# Mutating an antibody Fv against NADH-quinone oxidoreductase subunit F

An arginine on a helix, about one turn from a glutamate, set opposite charges side by side at this site on NADH-quinone oxidoreductase subunit F.

Target sequence: MKIKVCIGSACHVKGSRRVVEGLQYQIAERKLKDKINLGGVFCMGRCEEGVCVTVDDKFYSVAPDKVKEFFETEVLPLVK

Starting antibody Fv: VH: EVQLVESGGGLVQPKGSLKLSCAASGFTFSYDWMNWVRQAPGKGLEWVARIEIESDSYVTYYADSVKDRFTISRDDSQSMLYLQMNNLKTEDTAMYYCVRGPTFYWGQGTSVTVSS VL: DIQMTQSPASLSASVGETVTITCRASGNIYLHLAWFQQKQGKSPQLLVYNAEIIMDGVPSRFSGSGSGTQYSLKINSLQPEDFGSYYCQHDYSPKSTFGGGTKLEIK

Predicted starting complex, target first:
């Protein structure tokens, strides 16, 4: 599974780090580093709407304070 | 496409002044803090200055080596970053890079030579 | 202010070897560490964000790790295009200083 977080937009850069760190924490806590590849990408052109995240190329907008909920609802069910 | 284009470098005498410019395009400039980073010939990277965005009152930070001699500023309406360099010293000789914060996108640099 | 100590300053290795570059911060930087590659005559390029996040387009043979004050960049199965200079940088505080750099040369 490949998750990419956009880290390029100015208005969301501080939010992008919180999203990245939230995902790093969830992956580590659940011992999923061998199953989830977390990467970074520049500019998805939608940074004003929240932090842009893709899970196997599917687009999501993730608020920094909703990372755990996002991981539990949209990521965990897809982990094999 | 994100672009950062530096200009205004050149040859200048010690104690002289120079103003560097950086034209930004391909992103909303006003949303990002900005940096200047320099590299002396054959040397490593040195962070020089940072300027915050409007919501953080445009707060500025400087390396001790340039404090009180250099002034970072920005014009969000024109998507421009500036570095005013006063009282230049030979140790200020370097390639100067405009860098989008966090340090993800780098311009190509503009060369400054401070020599008698 | 946080100081970054990068080692080694230079490194010579053969194609196919695995190399590790380290950075130590003078205080906890809480994963706020980036790794850059600089080819001669070029501006630096971001390889690793937030200690371990590999940027899109960077070969999978690159990996970052660490926490607290100790961080590493590992390059598995070194390729000819990997030689150049490598820098770490923290951005935990506004004065975002760099490590001294590592010049990686191929034998």
């Amino acid at each position: 599974m490949k998750i990419k977080v956009c880290i390029g937009s100015a208005c969301h850069v501080k939010g992008s780090r919180r999203v990245v760190e939230g995902l790093q924490y969830q992956i580590a806590e659940r011992k999923l580093k061998d199953k989830i590849n977390l990467g970074g990408v520049f500019c998805m052109g939608r940074c004003e709407e929240g932090v842009c995240v893709t899970v196997d190329d599917k687009f999501y907008s993730v608020a920094p304070d909703k990372v755990k909920e996002f991981f539990e609802t949209e990521v965990l069910p897809l982990v094999k | 496409e994100v672009q950062l284009v530096e200009s205004g470098g050149g040859l200048v005498q010690p104690k002289g002044s120079l103003k560097l410019s950086c034209a930004a395009s391909g992103f909303t400039f006003s949303y990002d803090w900005m940096n200047w980073v320099r590299q002396a010939p054959g040397k490593g990277l040195e962070w020089v200055a940072r300027i915050e965005i409007e919501s953080d009152s445009y707060v500025t930070y400087y390396a001790d080596s340039v404090k009180d001699r250099f002034t970072i500023s920005r014009d969000d309406s024109q998507s421009m970053l500036y570095l005013q360099m006063n009282n230049l010293k030979t140790e200020d000789t370097a390639m100067y890079y405009c860098v989008r914060g966090p340090t993800f996108y780098w311009g190509q640099g503009t060369s400054v030579t401070v020599s008698s | 202010d946080i100081q970054m100590t990068q080692s080694p300053a230079s490194l010579s290795a053969s194609v196919g070897e695995t190399v590790t570059i380290t950075c130590r911060a003078s205080g906890n930087i809480y994963l706020h560490l980036a790794w850059f590659q600089q080819k001669q005559g070029k501006s630096p390029q971001l390889l690793v964000y937030n200690a371990e996040i590999i940027m899109d387009g960077v070969p999978s043979r690159f990996s970052g790790s660490g926490s607290g004050t100790q961080y590493s960049l590992k390059i598995n199965s070194l390729q000819p295009e990997d030689f150049g200079s490598y820098y770490c940088q923290h951005d935990y505080s506004p004065k975002s200083t760099f490590g001294g750099g590592t010049k990686l040369e191929i034998k």

All structures and binding outcomes here were computational estimates, and none was measured. Numbering runs sequentially along each chain rather than by an antibody scheme. Binder residues are marked VH or VL, and unmarked ones belong to the target.

That arginine, Arg17, initially lay against VL His32 and VL Tyr49 and formed a salt bridge with VL Asp91. CDR-L2 stretched from the helix to the target strand around Gly40. Each mutant was built on and compared with the working design, the best sequence up to that point.

## VL asparagine 50 to glutamate and VL isoleucine 53 to serine

In CDR-L2, VL Asn50 hydrogen-bonded to target Arg17, Glu21 and Gln24, while VL Ile53 rested against Val20, Gln24, Leu38 and Gly39. The mutant was predicted to bind far more weakly and was dropped. It could not be placed reliably on the target. A negative charge near Glu21 and the loss of a hydrophobic side chain were both plausible causes.

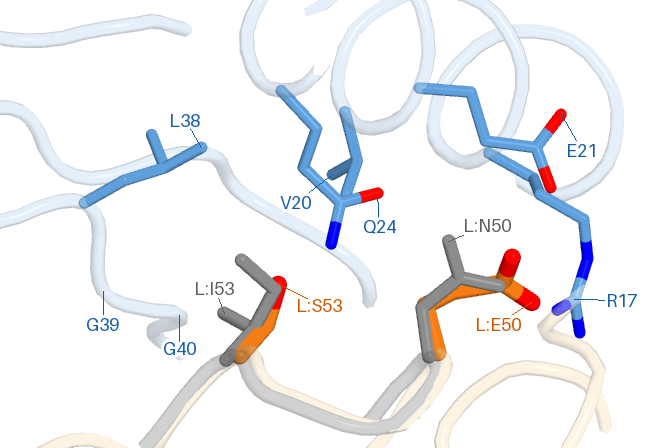
VL asparagine 50 to glutamate and isoleucine 53 to serine, overlaid on the earlier pose near Arg17, Glu21 and Leu38, with old side chains gray, new ones orange and target residues blue. These views use one predicted model apiece and draw its polar contacts as dashes; the description keeps to bonds found in a majority of the models.

## VL tyrosine 49 to valine and VL aspartate 56 to threonine

Framework residue VL Tyr49 covered target Ile7, Arg17 and Val20. VL Asp56, in CDR-L2, paired with Lys4, touched Val41 and bonded to the Gly40 backbone. These mutations were predicted to diminish binding and were not kept. The valine reached only Ile7, and the threonine held Gly40 without the salt bridge. Those losses probably outweighed a new hydrogen bond from VL His32 to Arg17.

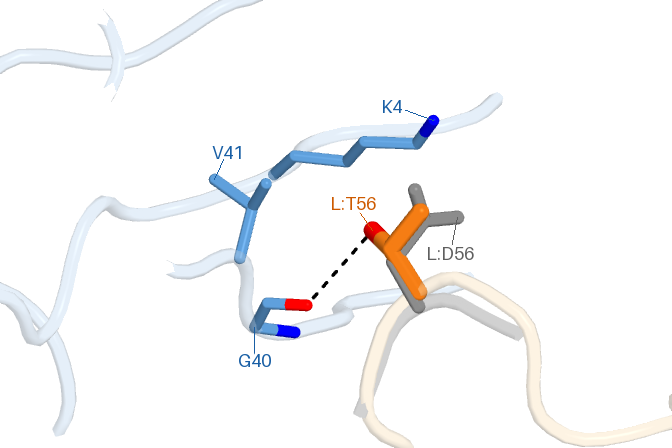
VL aspartate 56 to threonine beside target Lys4, Gly40 and Val41.

## VH aspartate 32 to methionine and VH tryptophan 33 to threonine

In CDR-H1, VH Asp32 lay against target Ser9, while VH Trp33 had no lasting contact. This mutant was expected to be a much weaker binder and was discarded. No dependable binding geometry emerged, so the cause was unclear, although removing a large ring may have unsettled the loop.

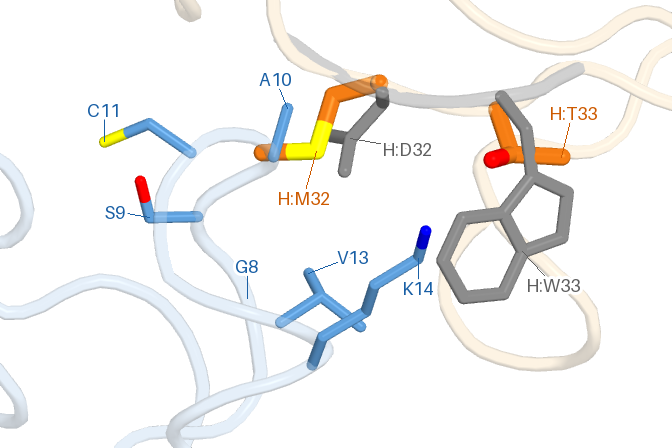
VH aspartate 32 to methionine and tryptophan 33 to threonine, overlaid on the earlier pose near target Ser9, Ala10 and Val13.

## VH aspartate 56 to glutamine and VL histidine 32 to arginine

VH Asp56, in CDR-H2, made no persistent contact. VL His32, in CDR-L1, leaned on target Arg17 and hydrogen-bonded to Glu21. The pair was predicted to boost binding, and this mutant became the working design. VL Arg32 formed a salt bridge with Glu21 while lying against Arg17. That attraction may have outweighed the repulsion between the arginines, though the VH mutation could also have contributed.

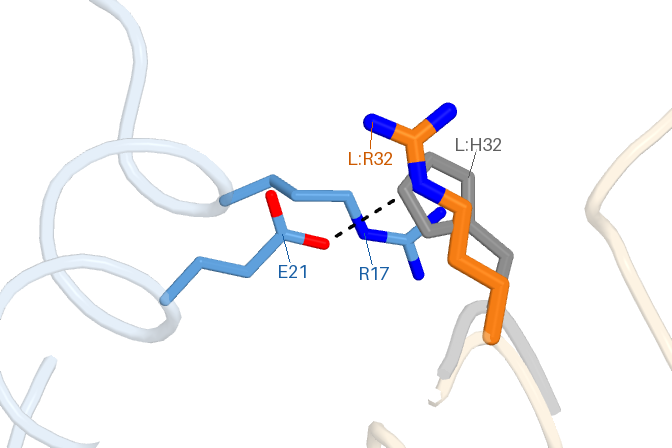
VL histidine 32 to arginine beside target Arg17 and Glu21.

## VH glutamine 56 to lysine and VH phenylalanine 104 to glutamate

Neither VH Gln56 nor VH Phe104, in CDR-H3, consistently touched the target. The mutant was predicted to bind more tightly, and both mutations were carried forward. The new side chains made no lasting contact either, and VH Asp32 lost a hydrogen bond to Ser9, so the contacts did not explain the gain.

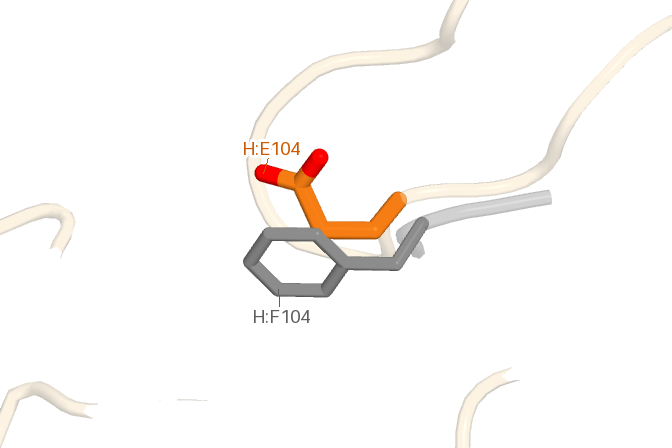
VH phenylalanine 104 to glutamate, with no target residue close enough to draw.

## VH tryptophan 33 to leucine and VL tyrosine 30 to valine

VH Trp33 now rested on target His12, and VL Tyr30, in CDR-L1, grazed Glu21. Predicted binding was essentially unchanged, so the working design stayed. The leucine only brushed His12, the valine still grazed Glu21, and VH Asp32 regained its bond to Ser9. Small losses and gains may have cancelled.

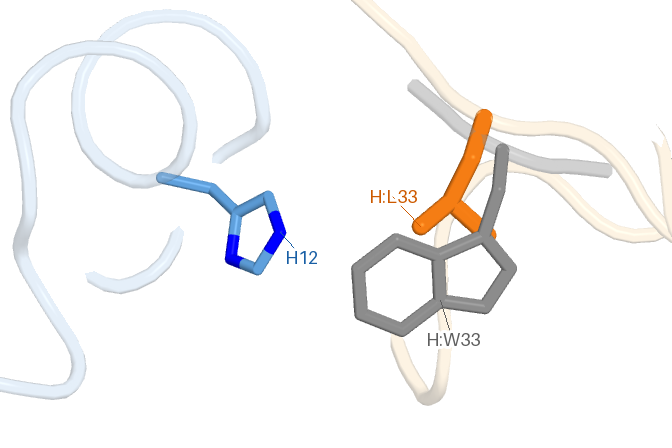
VH tryptophan 33 to leucine beside target His12.

## VL arginine 32 to glutamate and VL tyrosine 49 to leucine

VL Arg32 paired with target Glu21, while VL Tyr49 now added a hydrogen bond to Arg17 to its packing. A much weaker binder was expected, and the mutant was set aside. The glutamate formed a salt bridge with Arg17 but sat near the like charge of Glu21, and the leucine touched only Ile7. The new ion pair apparently could not offset the other changes.

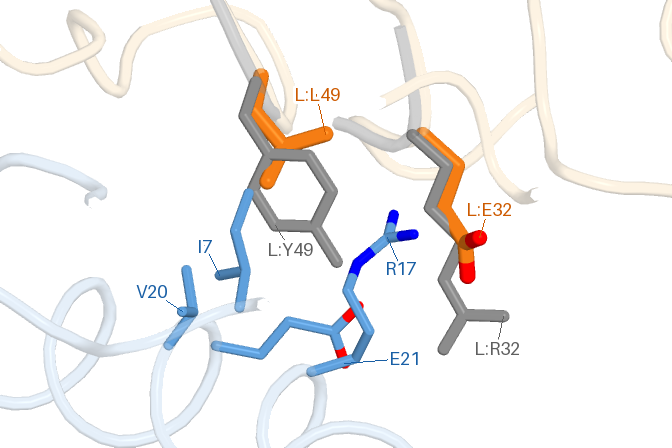
VL arginine 32 to glutamate and tyrosine 49 to leucine, with target Ile7, Arg17, Val20 and Glu21.

## VH tyrosine 31 to aspartate and VH threonine 103 to methionine

VH Tyr31, in CDR-H1, lay over target Ala10 and Val13, whereas VH Thr103, in CDR-H3, had no regular partner. The mutant was predicted to bind about as well and was not adopted. The aspartate just reached Val13 and the methionine found no stable contact, suggesting that the ring's packing was dispensable.

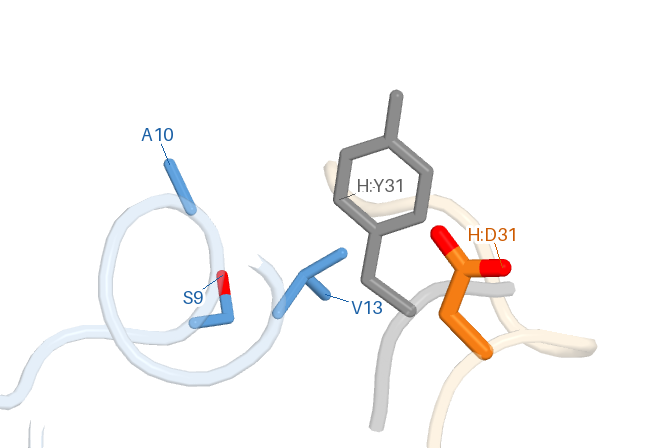
VH tyrosine 31 to aspartate near target Ser9, Ala10 and Val13.

## VL arginine 32 to phenylalanine and VL isoleucine 54 to tyrosine

VL Arg32 bridged to target Glu21, and VL Ile54, in CDR-L2, bonded backbone to backbone with Gly40. The mutations were predicted to diminish binding sharply and were rejected. The model gave no trustworthy placement. Phenylalanine could not supply the salt bridge, and the tyrosine might have disturbed the backbone pairing.

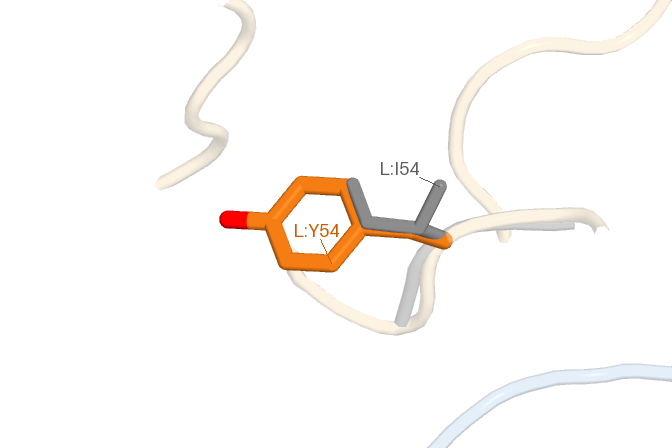
VL isoleucine 54 to tyrosine, with no target residue near enough to show.

## VH lysine 56 to aspartate and VL isoleucine 53 to valine

VH Lys56 had no lasting contact, while VL Ile53 touched target Val20, Gln24, Leu38 and Gly39. This mutant was predicted to bind more weakly, leaving the working design in place. The shorter valine lost Val20, although VH Asp32 recovered its bond to Ser9. Either the reduced packing or an indirect effect of the charge reversal could have been responsible.

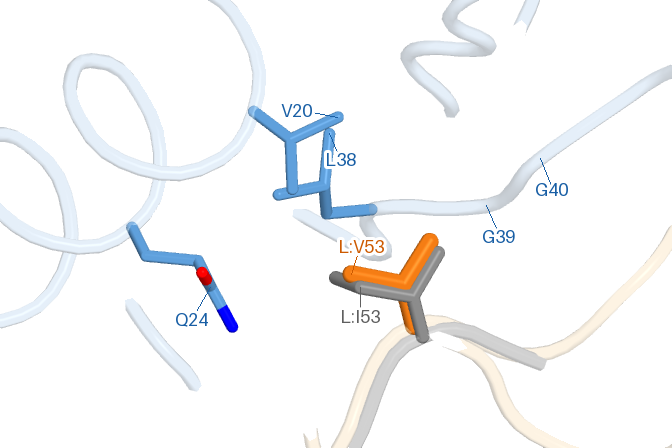
VL isoleucine 53 to valine among target Val20, Gln24, Leu38 and Gly39.

## VL arginine 32 to aspartate and VL tyrosine 49 to leucine

VL Arg32 and VL Tyr49 both met target Arg17, with the former also reaching Glu21 and the latter Ile7 and Val20. The mutant was expected to be a far weaker binder and was dropped. Its position on the target was uncertain. As with the glutamate and leucine pair, an acid near Glu21 and a missing ring were likely liabilities.

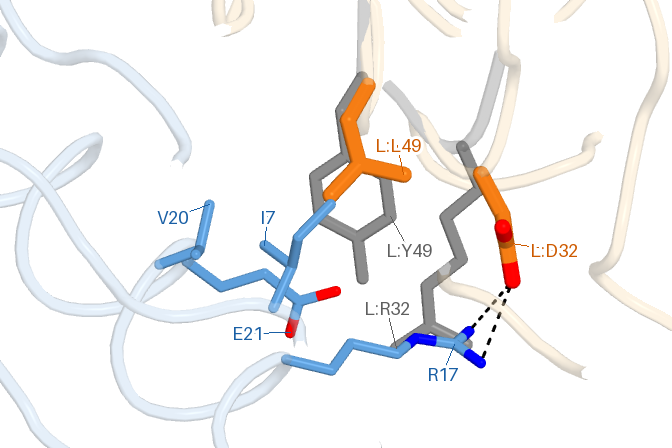
VL arginine 32 to aspartate and tyrosine 49 to leucine, with target Ile7, Arg17, Val20 and Glu21.

## VH threonine 28 to serine and VH threonine 103 to lysine

VH Thr28, in CDR-H1, skimmed target Ser9, and VH Thr103 made no persistent contact. Binding was predicted to diminish greatly, so neither mutation was kept. Neither new residue engaged the target, leaving the size of the drop unexplained. Since methionine had been tolerated at VH 103, the lysine's charge was one suspect.

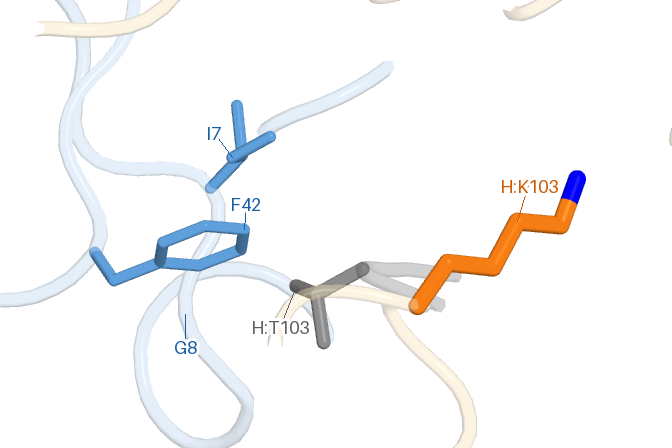
VH threonine 103 to lysine near target Ile7, Gly8 and Phe42.

## VL isoleucine 54 to leucine and VL methionine 55 to glutamate

VL Ile54 paired with the target backbone at Gly40, and its neighbor VL Met55 nestled among Ile7, Gly40, Val41 and Phe42. The mutant was predicted to bind much more weakly and was discarded. No reliable complex emerged. Burying a charge against this hydrophobic patch seemed a likelier cause than the conservative leucine, though the two were not separated.

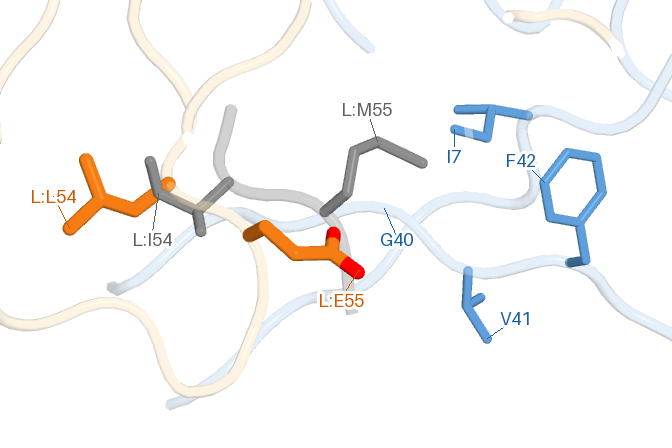
VL isoleucine 54 to leucine and methionine 55 to glutamate, with target Ile7, Gly40, Val41 and Phe42.

## VH aspartate 32 to threonine and VL arginine 32 to tyrosine

VH Asp32 lightly touched target Ser9 and His12, while VL Arg32 held its salt bridge to Glu21. A far weaker binder was expected, and the working design stood. The threonine settled against Ser9, and the tyrosine lay along Arg17 and hydrogen-bonded to Glu21, but VL Glu52 lost its bond to Gln24. A neutral hydrogen bond may have been a poor substitute for the ion pair.

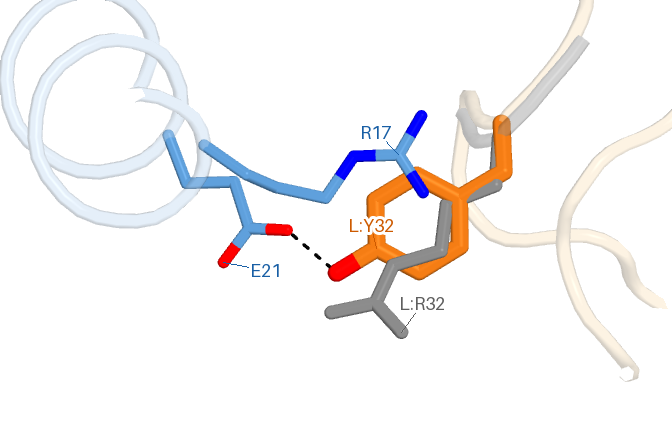
VL arginine 32 to tyrosine beside target Arg17 and Glu21.

## VL arginine 32 to lysine and VL tyrosine 49 to aspartate

VL Arg32 spanned target Arg17 and Glu21, and VL Tyr49 covered Ile7, Arg17 and Val20. The pair was predicted to diminish binding severely and was rejected. The lysine kept the Glu21 salt bridge but no longer rested on Arg17, and the aspartate scarcely reached Ile7. Preserving the positive charge apparently could not compensate for the lost packing and an acid beside hydrophobic residues.

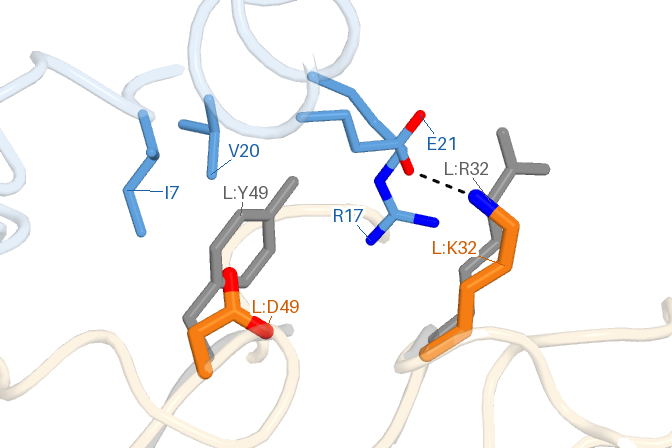
VL arginine 32 to lysine and tyrosine 49 to aspartate, with target Ile7, Arg17, Val20 and Glu21.

## VH phenylalanine 27 to glutamine and VL tyrosine 49 to valine

VH Phe27, in CDR-H1, brushed target Ser9, while VL Tyr49 engaged Ile7, Arg17 and Val20. The mutant was predicted to bind more weakly and was not retained. The glutamine had no regular contact, and the valine again kept only Ile7, probably being too short to reach the helix.

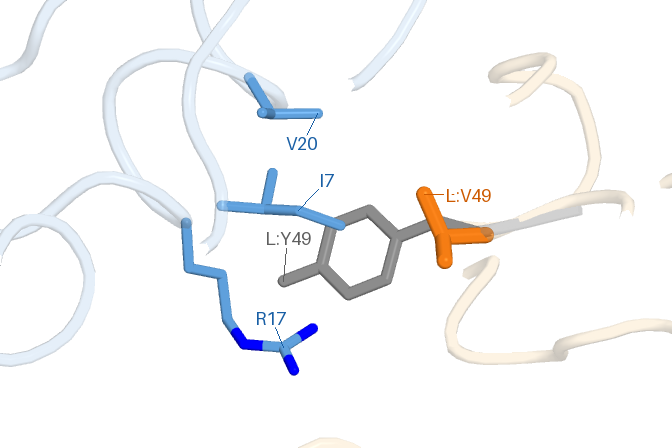
VL tyrosine 49 to valine near target Ile7, Arg17 and Val20.

## VH phenylalanine 27 to arginine and VL tyrosine 49 to asparagine

Again, VH Phe27 grazed target Ser9, and VL Tyr49 linked Ile7 to the helix. This mutant was expected to be a weaker binder and was set aside. The arginine found no partner, and the asparagine only skimmed Ile7. New contacts from VH Asp32 and VH Pro102 to Ser9, and from VL Asn50 to Val20, seemingly did not make up for the lost rings.

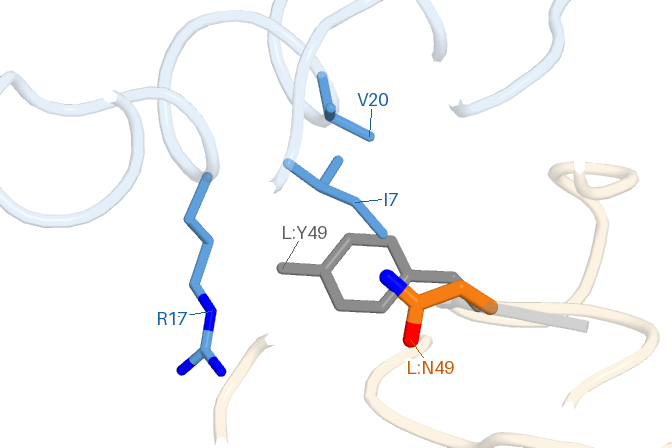
VL tyrosine 49 to asparagine near target Ile7, Arg17 and Val20.

## VL tyrosine 30 to glycine and VL isoleucine 53 to valine

VL Tyr30 made glancing contact with target Glu21, and VL Ile53 met Val20, Gln24, Leu38 and Gly39. The mutations were predicted to boost binding and entered the working design. The glycine still grazed Glu21, the valine kept Leu38 and Gly39, and VH Asp32 regained its bond to Ser9.

The same valine and Ser9 bond had appeared in a mutant predicted to bind more weakly, so these contacts did not explain the gain. The accompanying mutations, glycine at VL 30 here and aspartate at VH 56 there, probably made the difference.

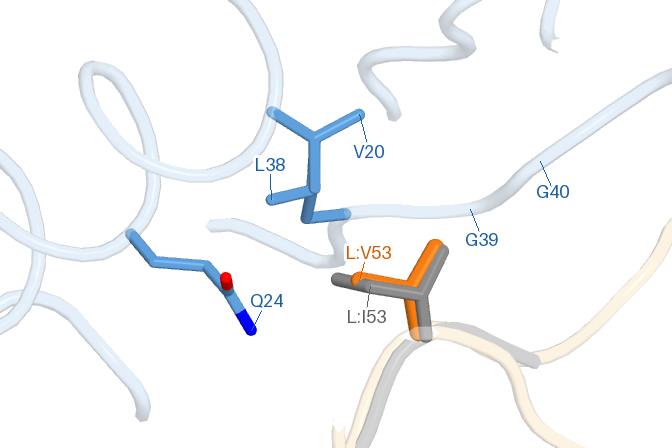
VL isoleucine 53 to valine beside target Val20, Gln24, Leu38 and Gly39.

## The final design and what the predictions favored

That last mutant was the best overall and was predicted to bind far more tightly than the starting Fv. It carried VH aspartate 56 to lysine, VH phenylalanine 104 to glutamate, VL tyrosine 30 to glycine, VL histidine 32 to arginine and VL isoleucine 53 to valine. Its interface was modelled with confidence.

Final sequence: VH: EVQLVESGGGLVQPKGSLKLSCAASGFTFSYDWMNWVRQAPGKGLEWVARIEIESKSYVTYYADSVKDRFTISRDDSQSMLYLQMNNLKTEDTAMYYCVRGPTEYWGQGTSVTVSS VL: DIQMTQSPASLSASVGETVTITCRASGNIGLRLAWFQQKQGKSPQLLVYNAEVIMDGVPSRFSGSGSGTQYSLKINSLQPEDFGSYYCQHDYSPKSTFGGGTKLEIK

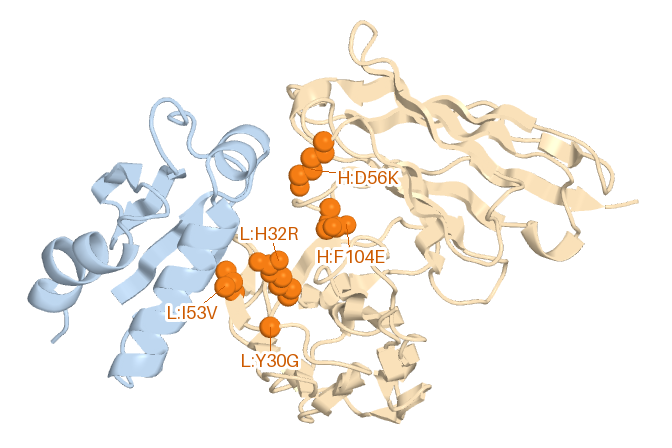
The final complex, with the target pale blue, the binder pale orange and side chains that differ from the start as orange spheres.

The predictions favored an interface carried mainly by VL, although paired mutations left each residue's share uncertain. At the target helix, they favored arginine at VL 32 facing Glu21, with VL Asp91 countering Arg17. They also favored tyrosine at VL 49, which covered Ile7 and Val20 while hydrogen-bonding to Arg17.

Along the target strand, the preferred design placed hydrophobic side chains at VL 53 and VL 55, bonded the backbones of VL Ile54 and VL Asp56 to Gly40, and paired VL Asp56 with Lys4. VL Asn50 and VL Glu52 supplied hydrogen bonds to Gln24. The VH contacts around His12 and Val13 seemed more forgiving.

The predictions argued against replacing VL Tyr49 with smaller residues, putting acids at VL 32, 50 or 55, and trading VL Arg32 for an aromatic ring. They also suggested caution with lysine at VH 103 and with replacing VH Asp32 and VH Trp33 together.